Engineer: The target is Fimbrial protein, from unclassified Cetobacterium: MKNKILILAILSSLISFSKDINTSNHDMNITAQVIKPLAITNSGDINFGKVIQGTTATAADNHFLISGEPKQNIKIDINGSNMNSFSKTVTLTHDKLKTKTLDVKLTNVSHDGNDTKLDEDGKFKYKFDASVSPTTLTEPGLYSGILSVKVTFN
The binder is a nanobody, and both chains are numbered sequentially from the first residue shown: QVQLQESGGGLVQAGGSLRLSCATSTHTISKYVMAWFRQAPGKEREFVAVLSKSGTTTDYANSVKNRFTISRDNAKNTVYLQMNSLKPEDTAVYYCAASKGRYLYTYPEGYDNWGQGTQVTVSS

The two are predicted to dock like this:
């Protein structure tokens, strides 16, 4: 049966083989991977309110959450430094006396997930407490600053 | 307002241990920042310990670090102060305090809900 097909295929393969020889095709593969965008949310602003000189206030259970495409490679910067090099200090500035500062220390720092790659749910969570300890000599007044988080594809 | 009741105070010899309890039947205690303060006769109320709502953050006065432990049992709706290696200078009325925010303050003005206190007396 294969040999009869082969002999008929020689005569029709002169026609079919001539058809194959006289035709050329090449597929161009076209693909696209649609992915979720990166987004950052957080636990809200930290407002210590009134903090007495010589005392400490701690804002507990703060976080920022990065969401996006599952398993996407990412890079995280905090206040202009890679997350692993971040000093864990946010400097607040007095609203009227611009040379007067007050540091906020990030403590109890941990994270859920890998800091270079989103997890299977497309998440990364950075968790921290924030503490401020004005001295008895700290200039009274309002102080403010920013914890800036930037995430990019990597 | 959350209503707090302290218990577990008493007389103990120096070097001994006590566990104070603070409970409420009116609210869920894990929704509050919980703190312990104490007041010796003739002194102002001073910070002892504080525990965050999640239970993962604590702070202690330097005078009690490594001797006192604040903890919470959510099933019993109760916060504790375990006091070990007690000293005569730990003699005071101990107060439980609560704040609804997420901020842990080391001063009494940061708290708006207080228990009635329980006496701890440490004899030499």
């Amino acid at each position: 049966m294969k040999n009869k097909i082969l002999i008929l295929a020689i005569l029709s393969s002169l026609i079919s083989f001539s058809k194959d020889i006289n035709t050329s095709n090449h597929d161009m593969n076209i693909t696209a991977q649609v992915i979720k965008p990166l987004a950052i949310t957080n636990s809200g602003d930290i407002n210590f309110g009134k903090v007495i000189q010589g005392t400490t206030a701690t804002a507990a259970d703060n976080h920022f959450l990065i969401s996006g495409e599952p398993k996407q490679n990412i890079k995280i910067d905090i206040n202009g430094s890679n997350m692993n090099s971040f000093s864990k200090t946010v400097t607040l500035t007095h609203d009227k006396l611009k040379t007067k500062t007050l540091d906020v220390k990030l403590t109890n720092v941990s994270h859920d997930g890998n800091d270079t790659k989103l997890d299977e749910d497309g998440k990364f969570k950075y968790k921290f407490d924030a503490s401020v300890s004005p001295t008895t000599l700290t200039e009274p007044g309002l102080y403010s600053g920013i914890l800036s988080v930037k995430v990019t594809f990597n | 307002q959350v209503q707090l009741q302290e218990s577990g105070g008493g007389l103990v010899q120096a070097g001994g241990s006590l566990r104070l309890s603070c409970a409420t039947s009116t609210h869920t205690i894990s929704k509050y920042v919980m703190a312990w303060f104490r007041q010796a006769p003739g002194k102002e109320r001073e910070f002892v310990a504080v525990l965050s709502k999640s239970g993962t953050t604590t702070d202690y006065a330097n005078s009690v670090k490594n001797r006192f432990t604040i903890s919470r049992d959510n099933a019993k709706n109760t916060v504790y102060l375990q006091m070990n290696s007690l000293k005569p200078e730990d003699t005071a009325v101990y107060y439980c305090a609560a704040s609804k925010g997420r901020y842990l303050y080391t001063y009494p003005e940061g708290y708006d809900n207080w228990g009635q206190g329980t006496q701890v007396t440490v004899s030499s």
The structures and binding effects discussed here are all computed predictions; none of them has been measured.

Engineer: The first candidate carries Y103F, in CDR3. In the baseline, the side chain of the binder's Tyr103 hydrogen-bonds to the backbone of the target's Asn47 and packs against Asn47, Phe48 and Ala59. What does the mutation do?

Analyst: Predicted binding is far weaker, so the baseline stays as it is. With Phe103 the model no longer settles on a trustworthy placement at this site, so no new contacts can be read. Phe keeps the aromatic ring but has no hydroxyl, and the likely reason is that it cannot make the side-chain hydrogen bond to Asn47.

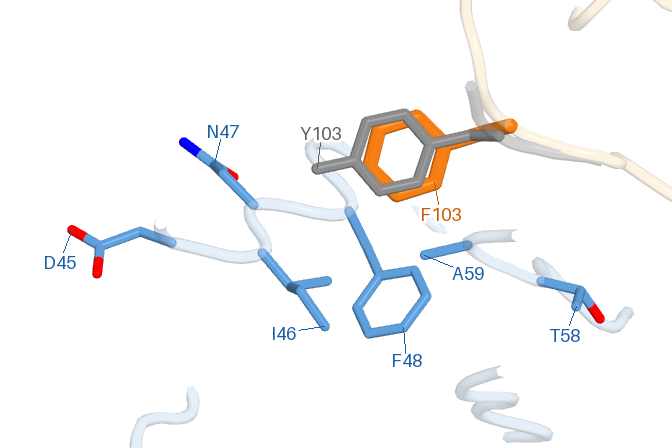
Close-up of Y103F, with the old side chain in gray, the new one in orange and the target's Asp45, Ile46, Asn47, Phe48, Thr58 and Ala59 in blue. Here and below, any dashes link polar atoms that lie close in one sampled model; the description keeps to bonds found in a majority of the models.

Engineer: Next is R102M, one position earlier in CDR3. The side chain of Arg102 hydrogen-bonds to the backbone of the target's Asp45 and to Asn62, while its own backbone pairs with the backbone of Ala60. How does Met do there?

Analyst: It is predicted to weaken binding, and the baseline is unchanged. The predicted complex is too uncertain to assign any contacts to Met102. Met is uncharged and a poor hydrogen-bonding partner, so it probably cannot replace what the Arg side chain does at Asp45 and Asn62.

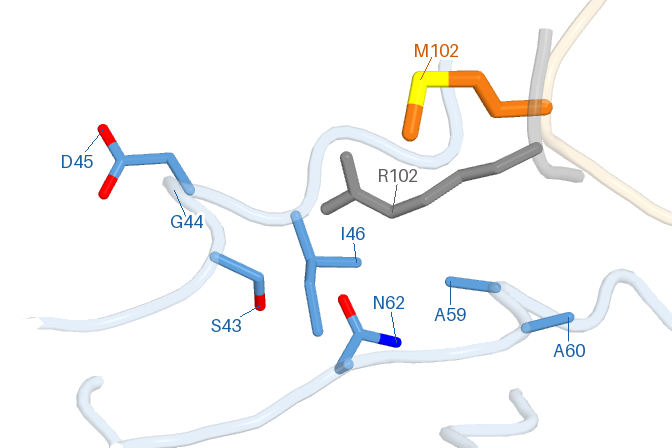
Close-up of R102M, with the target's Ser43, Gly44, Asp45, Ile46, Ala59, Ala60 and Asn62.

Engineer: The same position again, this time with R102H. The starting contacts are the same: Asp45 and Asn62 through the side chain, Ala60 through the backbone. Does His behave differently?

Analyst: Not in direction: the mutation is predicted to be damaging, and Arg102 stays. Once more, the model gives no dependable pose from which to read new contacts. His can form hydrogen bonds, but it is shorter than Arg and often uncharged. A plausible inference is that it lacks the reach or the charge to stand in for Arg here.

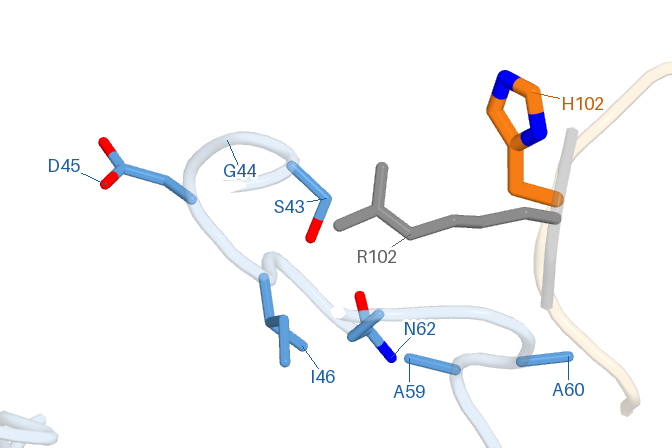
Close-up of R102H, with the target's Ser43, Gly44, Asp45, Ile46, Ala59, Ala60 and Asn62.

Engineer: The following candidate has L104Q. The listed contact of Leu104 in the baseline is a backbone-to-backbone hydrogen bond with the target's Thr58, in a strand. What happens when the side chain becomes polar?

Analyst: Predicted binding drops by a large margin, and the baseline keeps Leu104. The binding pose is not resolved with any confidence, so the fate of the Thr58 pairing is unknown. Gln swaps a greasy side chain for a polar one, which may suit this position poorly. The contacts do not settle the matter, because the one listed for Leu104 involves only its backbone.

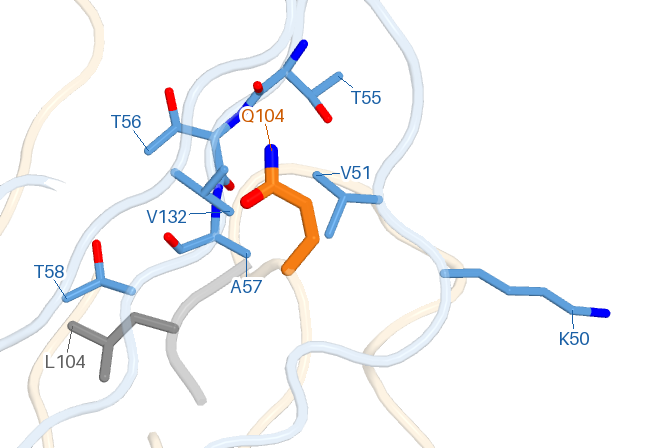
Close-up of L104Q, laid onto the earlier design's pose, with the target's Lys50, Val51, Thr55, Thr56, Ala57, Thr58 and Val132.

Engineer: Now two mutations together, G55S/E109D. Gly55 is in CDR2 and has no lasting contact with the target. Glu109, late in CDR3, only grazes the target's Ile52. Where does the pair come out?

Analyst: The pair is predicted to be advantageous, and both mutations are carried forward, so the baseline now has Ser55 and Asp109. Neither new residue holds a steady contact with the target. The contacts therefore don't explain the gain, and because the two changes arrive together, it can't be assigned to either one. Chemically both are modest: Ser adds a small hydroxyl group, and Asp keeps the negative charge of Glu on a shorter side chain.

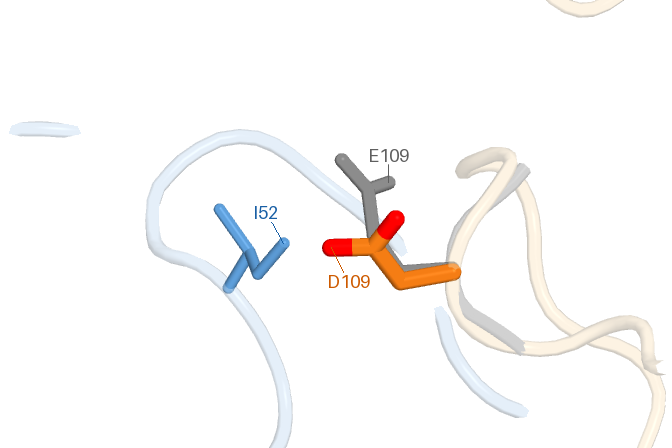
Close-up of E109D, with the target's Ile52.

Engineer: On that new baseline comes Y105G. The side chain of Tyr105 hydrogen-bonds to the backbone of the target's Phe48 and packs on Ala57. What follows from removing it?

Analyst: Predicted binding is much weaker, and Tyr105 is retained. The model can't place this candidate convincingly, so there are no new contacts to report. Gly has no side chain beyond a hydrogen, so it can offer neither the hydrogen bond to Phe48 nor the packing on Ala57. That loss is the likely reason.

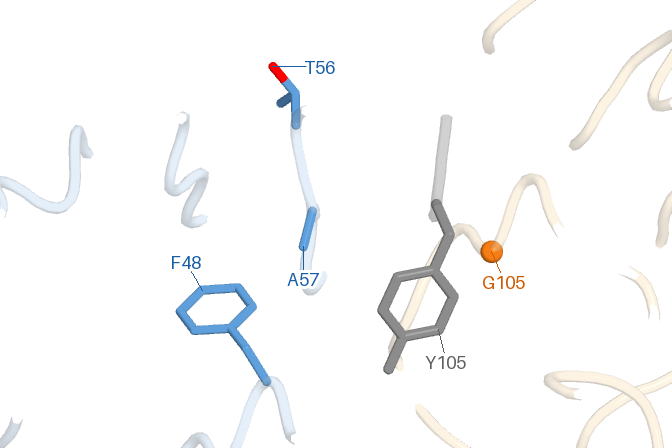
Close-up of Y105G, with the target's Phe48, Thr56 and Ala57.

Engineer: Position 103 returns with Y103Q. Tyr103 still hydrogen-bonds to the backbone of the target's Asn47 and packs on Asn47, Phe48 and Ala59. Can Gln take over?

Analyst: Only in part. The mutation is predicted to weaken binding, and the baseline stays put. Here the new contacts are visible: Gln103 keeps the hydrogen bond to the Asn47 backbone and still packs on Asn47, but its packing on Phe48 and Ala59 is gone. Elsewhere, the binder's Thr56 loses its hydrogen bond to the target's Asp61, and Tyr105 loses its contacts with Phe48 and Ala57. Gln is polar but not aromatic, which suggests that the hydrogen bond alone is not enough at 103 and that the ring matters too.

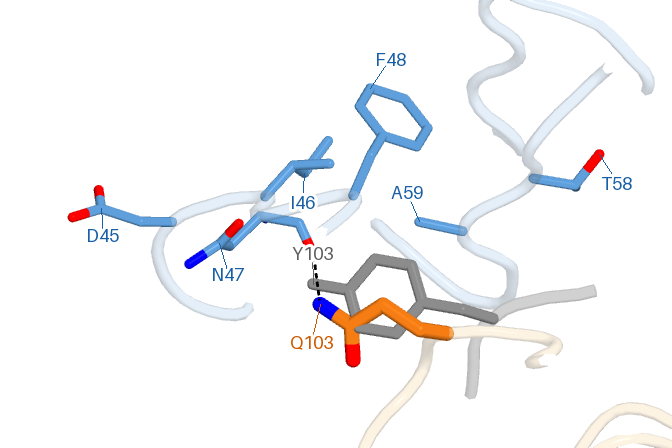
Close-up of Y103Q, with the target's Asp45, Ile46, Asn47, Phe48, Thr58 and Ala59.

Engineer: Then Y107L, further along CDR3. Tyr107 hydrogen-bonds through its side chain to the backbone of the target's Lys50 and packs on Ile52 and Thr55, all in loops. How does Leu fare?

Analyst: Badly, by prediction: the loss is large, and Tyr107 remains in the baseline. No reliable arrangement emerges for Leu107, so its contacts stay unknown. Leu is hydrophobic, but it has neither an aromatic ring nor a hydroxyl. Losing one or both is the probable cause, and this candidate can't say which.

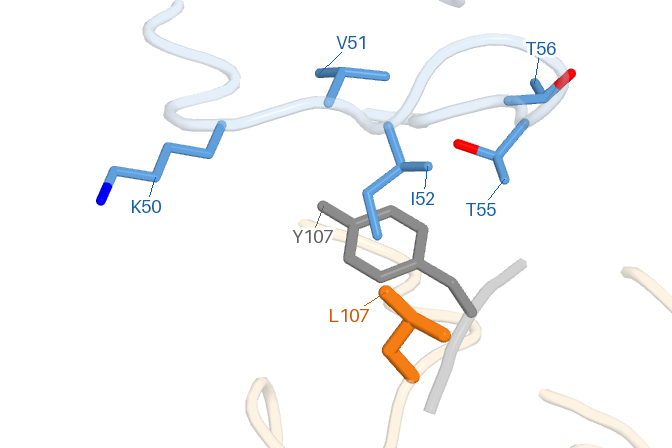
Close-up of Y107L, with the target's Lys50, Val51, Ile52, Thr55 and Thr56.

Engineer: Another double, S52R/Y105F. Ser52, in CDR2, makes only slight contact with the target's Ala60 and Asp61. Tyr105 has its hydrogen bond to the Phe48 backbone and its packing on Ala57. What is the verdict on the two together?

Analyst: Together they are predicted to be strongly damaging, and neither is adopted. The model is unsure how this candidate would sit, so neither new residue has contacts that can be trusted. Phe105 lacks the hydroxyl needed for the hydrogen bond to Phe48, while Arg52 brings a bulky positive charge to a spot that held a small side chain. Either change could contribute, and this candidate doesn't separate them.

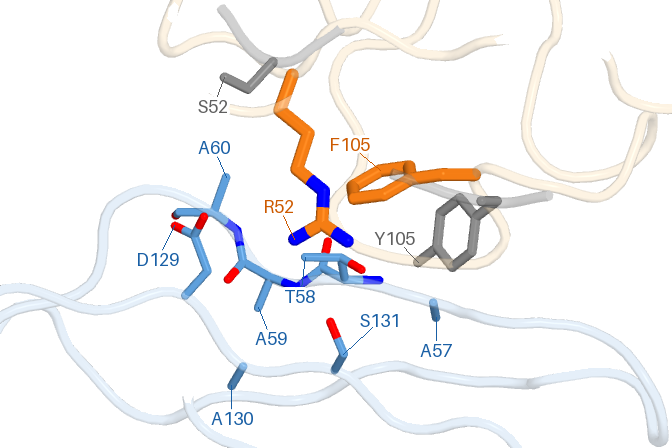
Close-up of S52R/Y105F, laid onto the earlier design's pose, with the target's Ala57, Thr58, Ala59, Ala60, Asp129, Ala130 and Ser131.

Engineer: The next pair is T57S/R102Q. In CDR2, Thr57 hydrogen-bonds to the target's Asp129 and packs on it. Arg102 has its side-chain hydrogen bonds to Asp45 and Asn62, plus the backbone pairing with Ala60. What does the prediction say?

Analyst: Predicted binding is far weaker, and both original residues stay. The pose is again too doubtful to show what Ser57 or Gln102 would touch. Ser keeps a hydroxyl but drops Thr's methyl group; Gln stays polar but loses Arg's positive charge and some of its length. The fall can't be pinned on one of them, though the weaker predictions for Met and His at 102 make Gln102 a reasonable suspect.

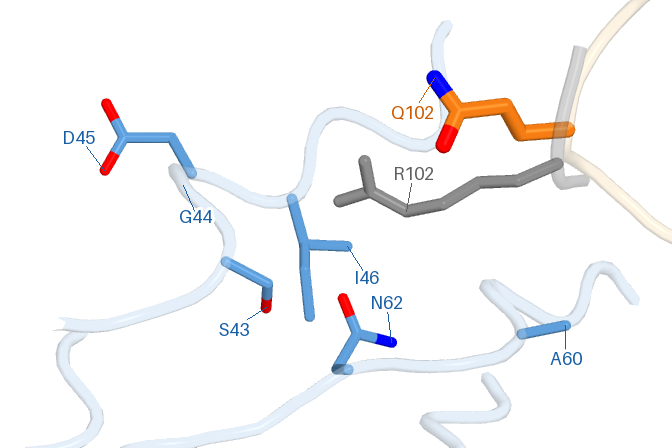
Close-up of R102Q, with the target's Ser43, Gly44, Asp45, Ile46, Ala60 and Asn62.

Engineer: Back to position 104, with L104I. Leu104 pairs backbone to backbone with the target's Thr58. Ile is hydrophobic as well, so what changes?

Analyst: The mutation is predicted to weaken binding, and Leu104 stays. Ile104 keeps the backbone pairing with Thr58. Around it, Ser54 gains a backbone hydrogen bond to Asp61 and Arg102 packs on Ala60, but Thr106 loses its hydrogen bonds to the target's Thr56 and its packing there. That loss may account for the result. Hydrophobic character alone evidently doesn't secure this position; the shape of the side chain may count too.

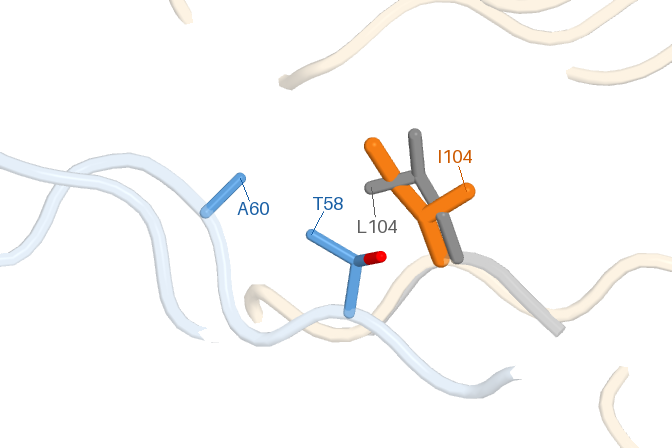
Close-up of L104I, with the target's Thr58 and Ala60.

Engineer: Next, Y107F. In the baseline, Tyr107 hydrogen-bonds to the Lys50 backbone and packs on the target's Ile52 and Thr55. What is the effect of taking away only the hydroxyl?

Analyst: Predicted binding is stronger, and Phe107 joins the baseline beside Ser55 and Asp109. The hydrogen bond to Lys50 disappears, while the ring packs on Val51 as well as on Ile52 and Thr55. A nonpolar aromatic ring probably suits this partly hydrophobic patch well enough to outweigh the lost bond. Set beside the poor prediction for Leu107, this points to the ring, not the hydroxyl, as the feature that counts at 107.

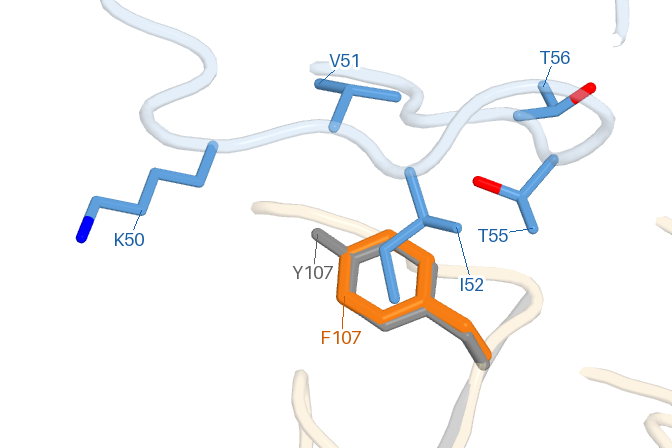
Close-up of Y107F, with the target's Lys50, Val51, Ile52, Thr55 and Thr56.

Engineer: Then L104V, again at the residue whose backbone pairs with the target's Thr58. Does a smaller hydrophobic side chain work?

Analyst: It is predicted to be severely damaging, so the baseline doesn't move. Oddly, Val104 keeps the backbone pairing and also packs on Thr58, so the local contacts don't explain the drop. Like Ile, Val is branched close to the backbone, where Leu is not, and that difference in shape is a possible but unproven reason.

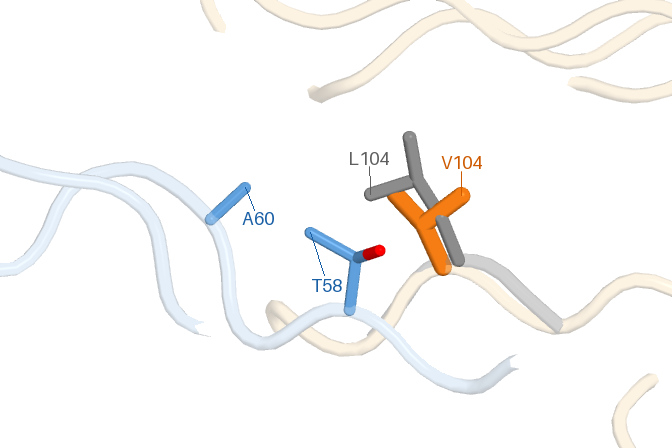
Close-up of L104V, with the target's Thr58 and Ala60.

Engineer: K53S comes next, in CDR2. Lys53 has no steady contact with the target. Does the mutation register at all?

Analyst: Yes, it is predicted to strengthen binding, and Ser53 is carried forward. Ser53 doesn't hold a steady contact either, so the contacts offer no explanation. What is certain is only that a long, positively charged side chain gives way to a small, neutral, polar one.

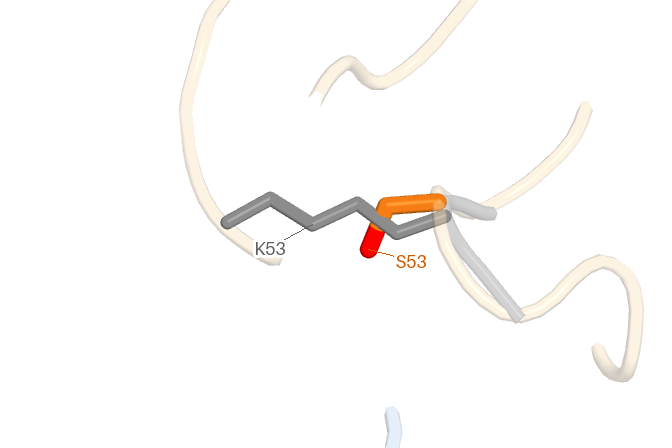
Close-up of K53S, where no target residue is close enough to be drawn.

Engineer: Position 105 again, with Y105I. Tyr105 still hydrogen-bonds to the Phe48 backbone and packs on the target's Ala57. Can a branched hydrophobic residue replace it?

Analyst: Predicted binding falls sharply, and Tyr105 holds its place. The modelled complex is too uncertain for Ile105's contacts to be described. Ile could still offer a hydrophobic surface, but it can't make the side-chain hydrogen bond to Phe48, which is the likeliest weakness.

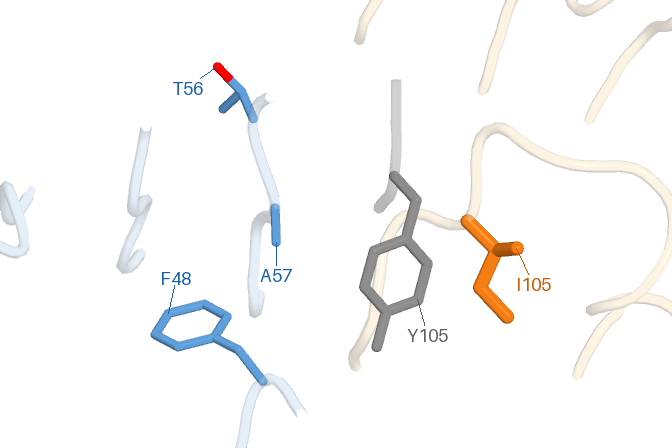
Close-up of Y105I, with the target's Phe48, Thr56 and Ala57.

Engineer: And Y105L, at the same residue with the same contacts to Phe48 and Ala57?

Analyst: This one is also predicted to be highly damaging, and it is not kept. The model finds no convincing position for the candidate. Leu, like Ile, has no hydroxyl and no aromatic ring, so the same inference applies.

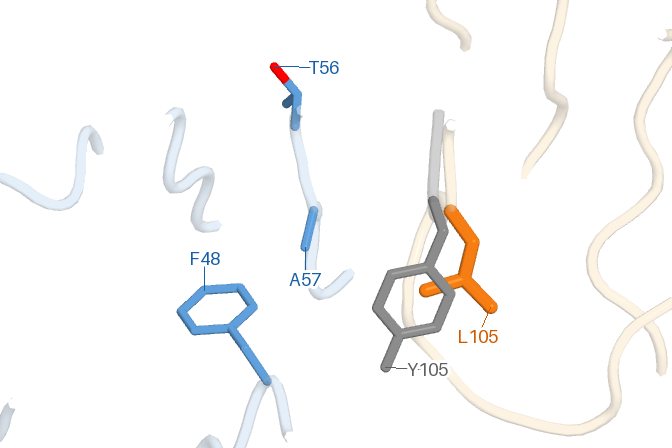
Close-up of Y105L, laid onto the earlier design's pose, with the target's Phe48, Thr56 and Ala57.

Engineer: Which design is the overall best, then?

Analyst: The baseline as it now stands, with K53S/G55S/Y107F/E109D relative to the start. Its predicted binding is far stronger than the starting design's, and its interface is modelled with confidence.
Final design: QVQLQESGGGLVQAGGSLRLSCATSTHTISKYVMAWFRQAPGKEREFVAVLSSSSTTTDYANSVKNRFTISRDNAKNTVYLQMNSLKPEDTAVYYCAASKGRYLYTFPDGYDNWGQGTQVTVSS

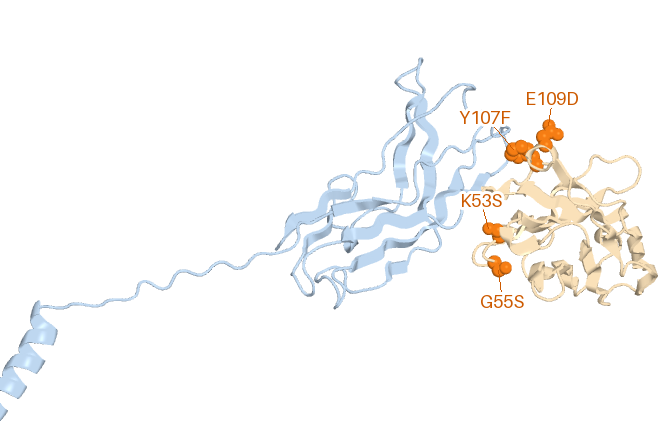
The whole final complex, with the target in pale blue, the binder in pale orange and the side chains that differ from the start as orange spheres.

Engineer: What does this target want from a binder?

Analyst: The predictions favor a CDR3 that runs from 102 to 107 along the target, with a particular side chain at most steps. Position 102 calls for Arg, long and positively charged, to reach Asp45 and Asn62; Met and His are both predicted to be weaker, and Gln fails in company with T57S. Position 103 wants Tyr for both its hydroxyl and its ring, since Phe and Gln each keep only one of these and both lose. Position 104 favors Leu: polar Gln does poorly, but so do Ile and Val, for reasons the contacts leave partly open. Position 105 also favors Tyr, as Gly, Ile and Leu are all strongly disfavored; Phe was seen only alongside S52R, so its own effect is unclear. Position 107 wants an aromatic ring against Val51, Ile52 and Thr55, with Phe preferred to Tyr and Leu to be avoided.

Thr106 bonds to the target's Thr56 but was never changed itself. In CDR2, Ser54 and Thr56 hydrogen-bond to Asp61, and Thr57 does so to Asp129. Small hydroxyl side chains fit these acidic partners, though no mutation tests any of the three alone. Nearby, Ser53 is favored over Lys without touching the target, and Ser55 with Asp109 is favored only as a pair. The main things to avoid are trading away the hydroxyl at 103 and assuming that any hydrophobic residue will serve at 104, 105 or 107.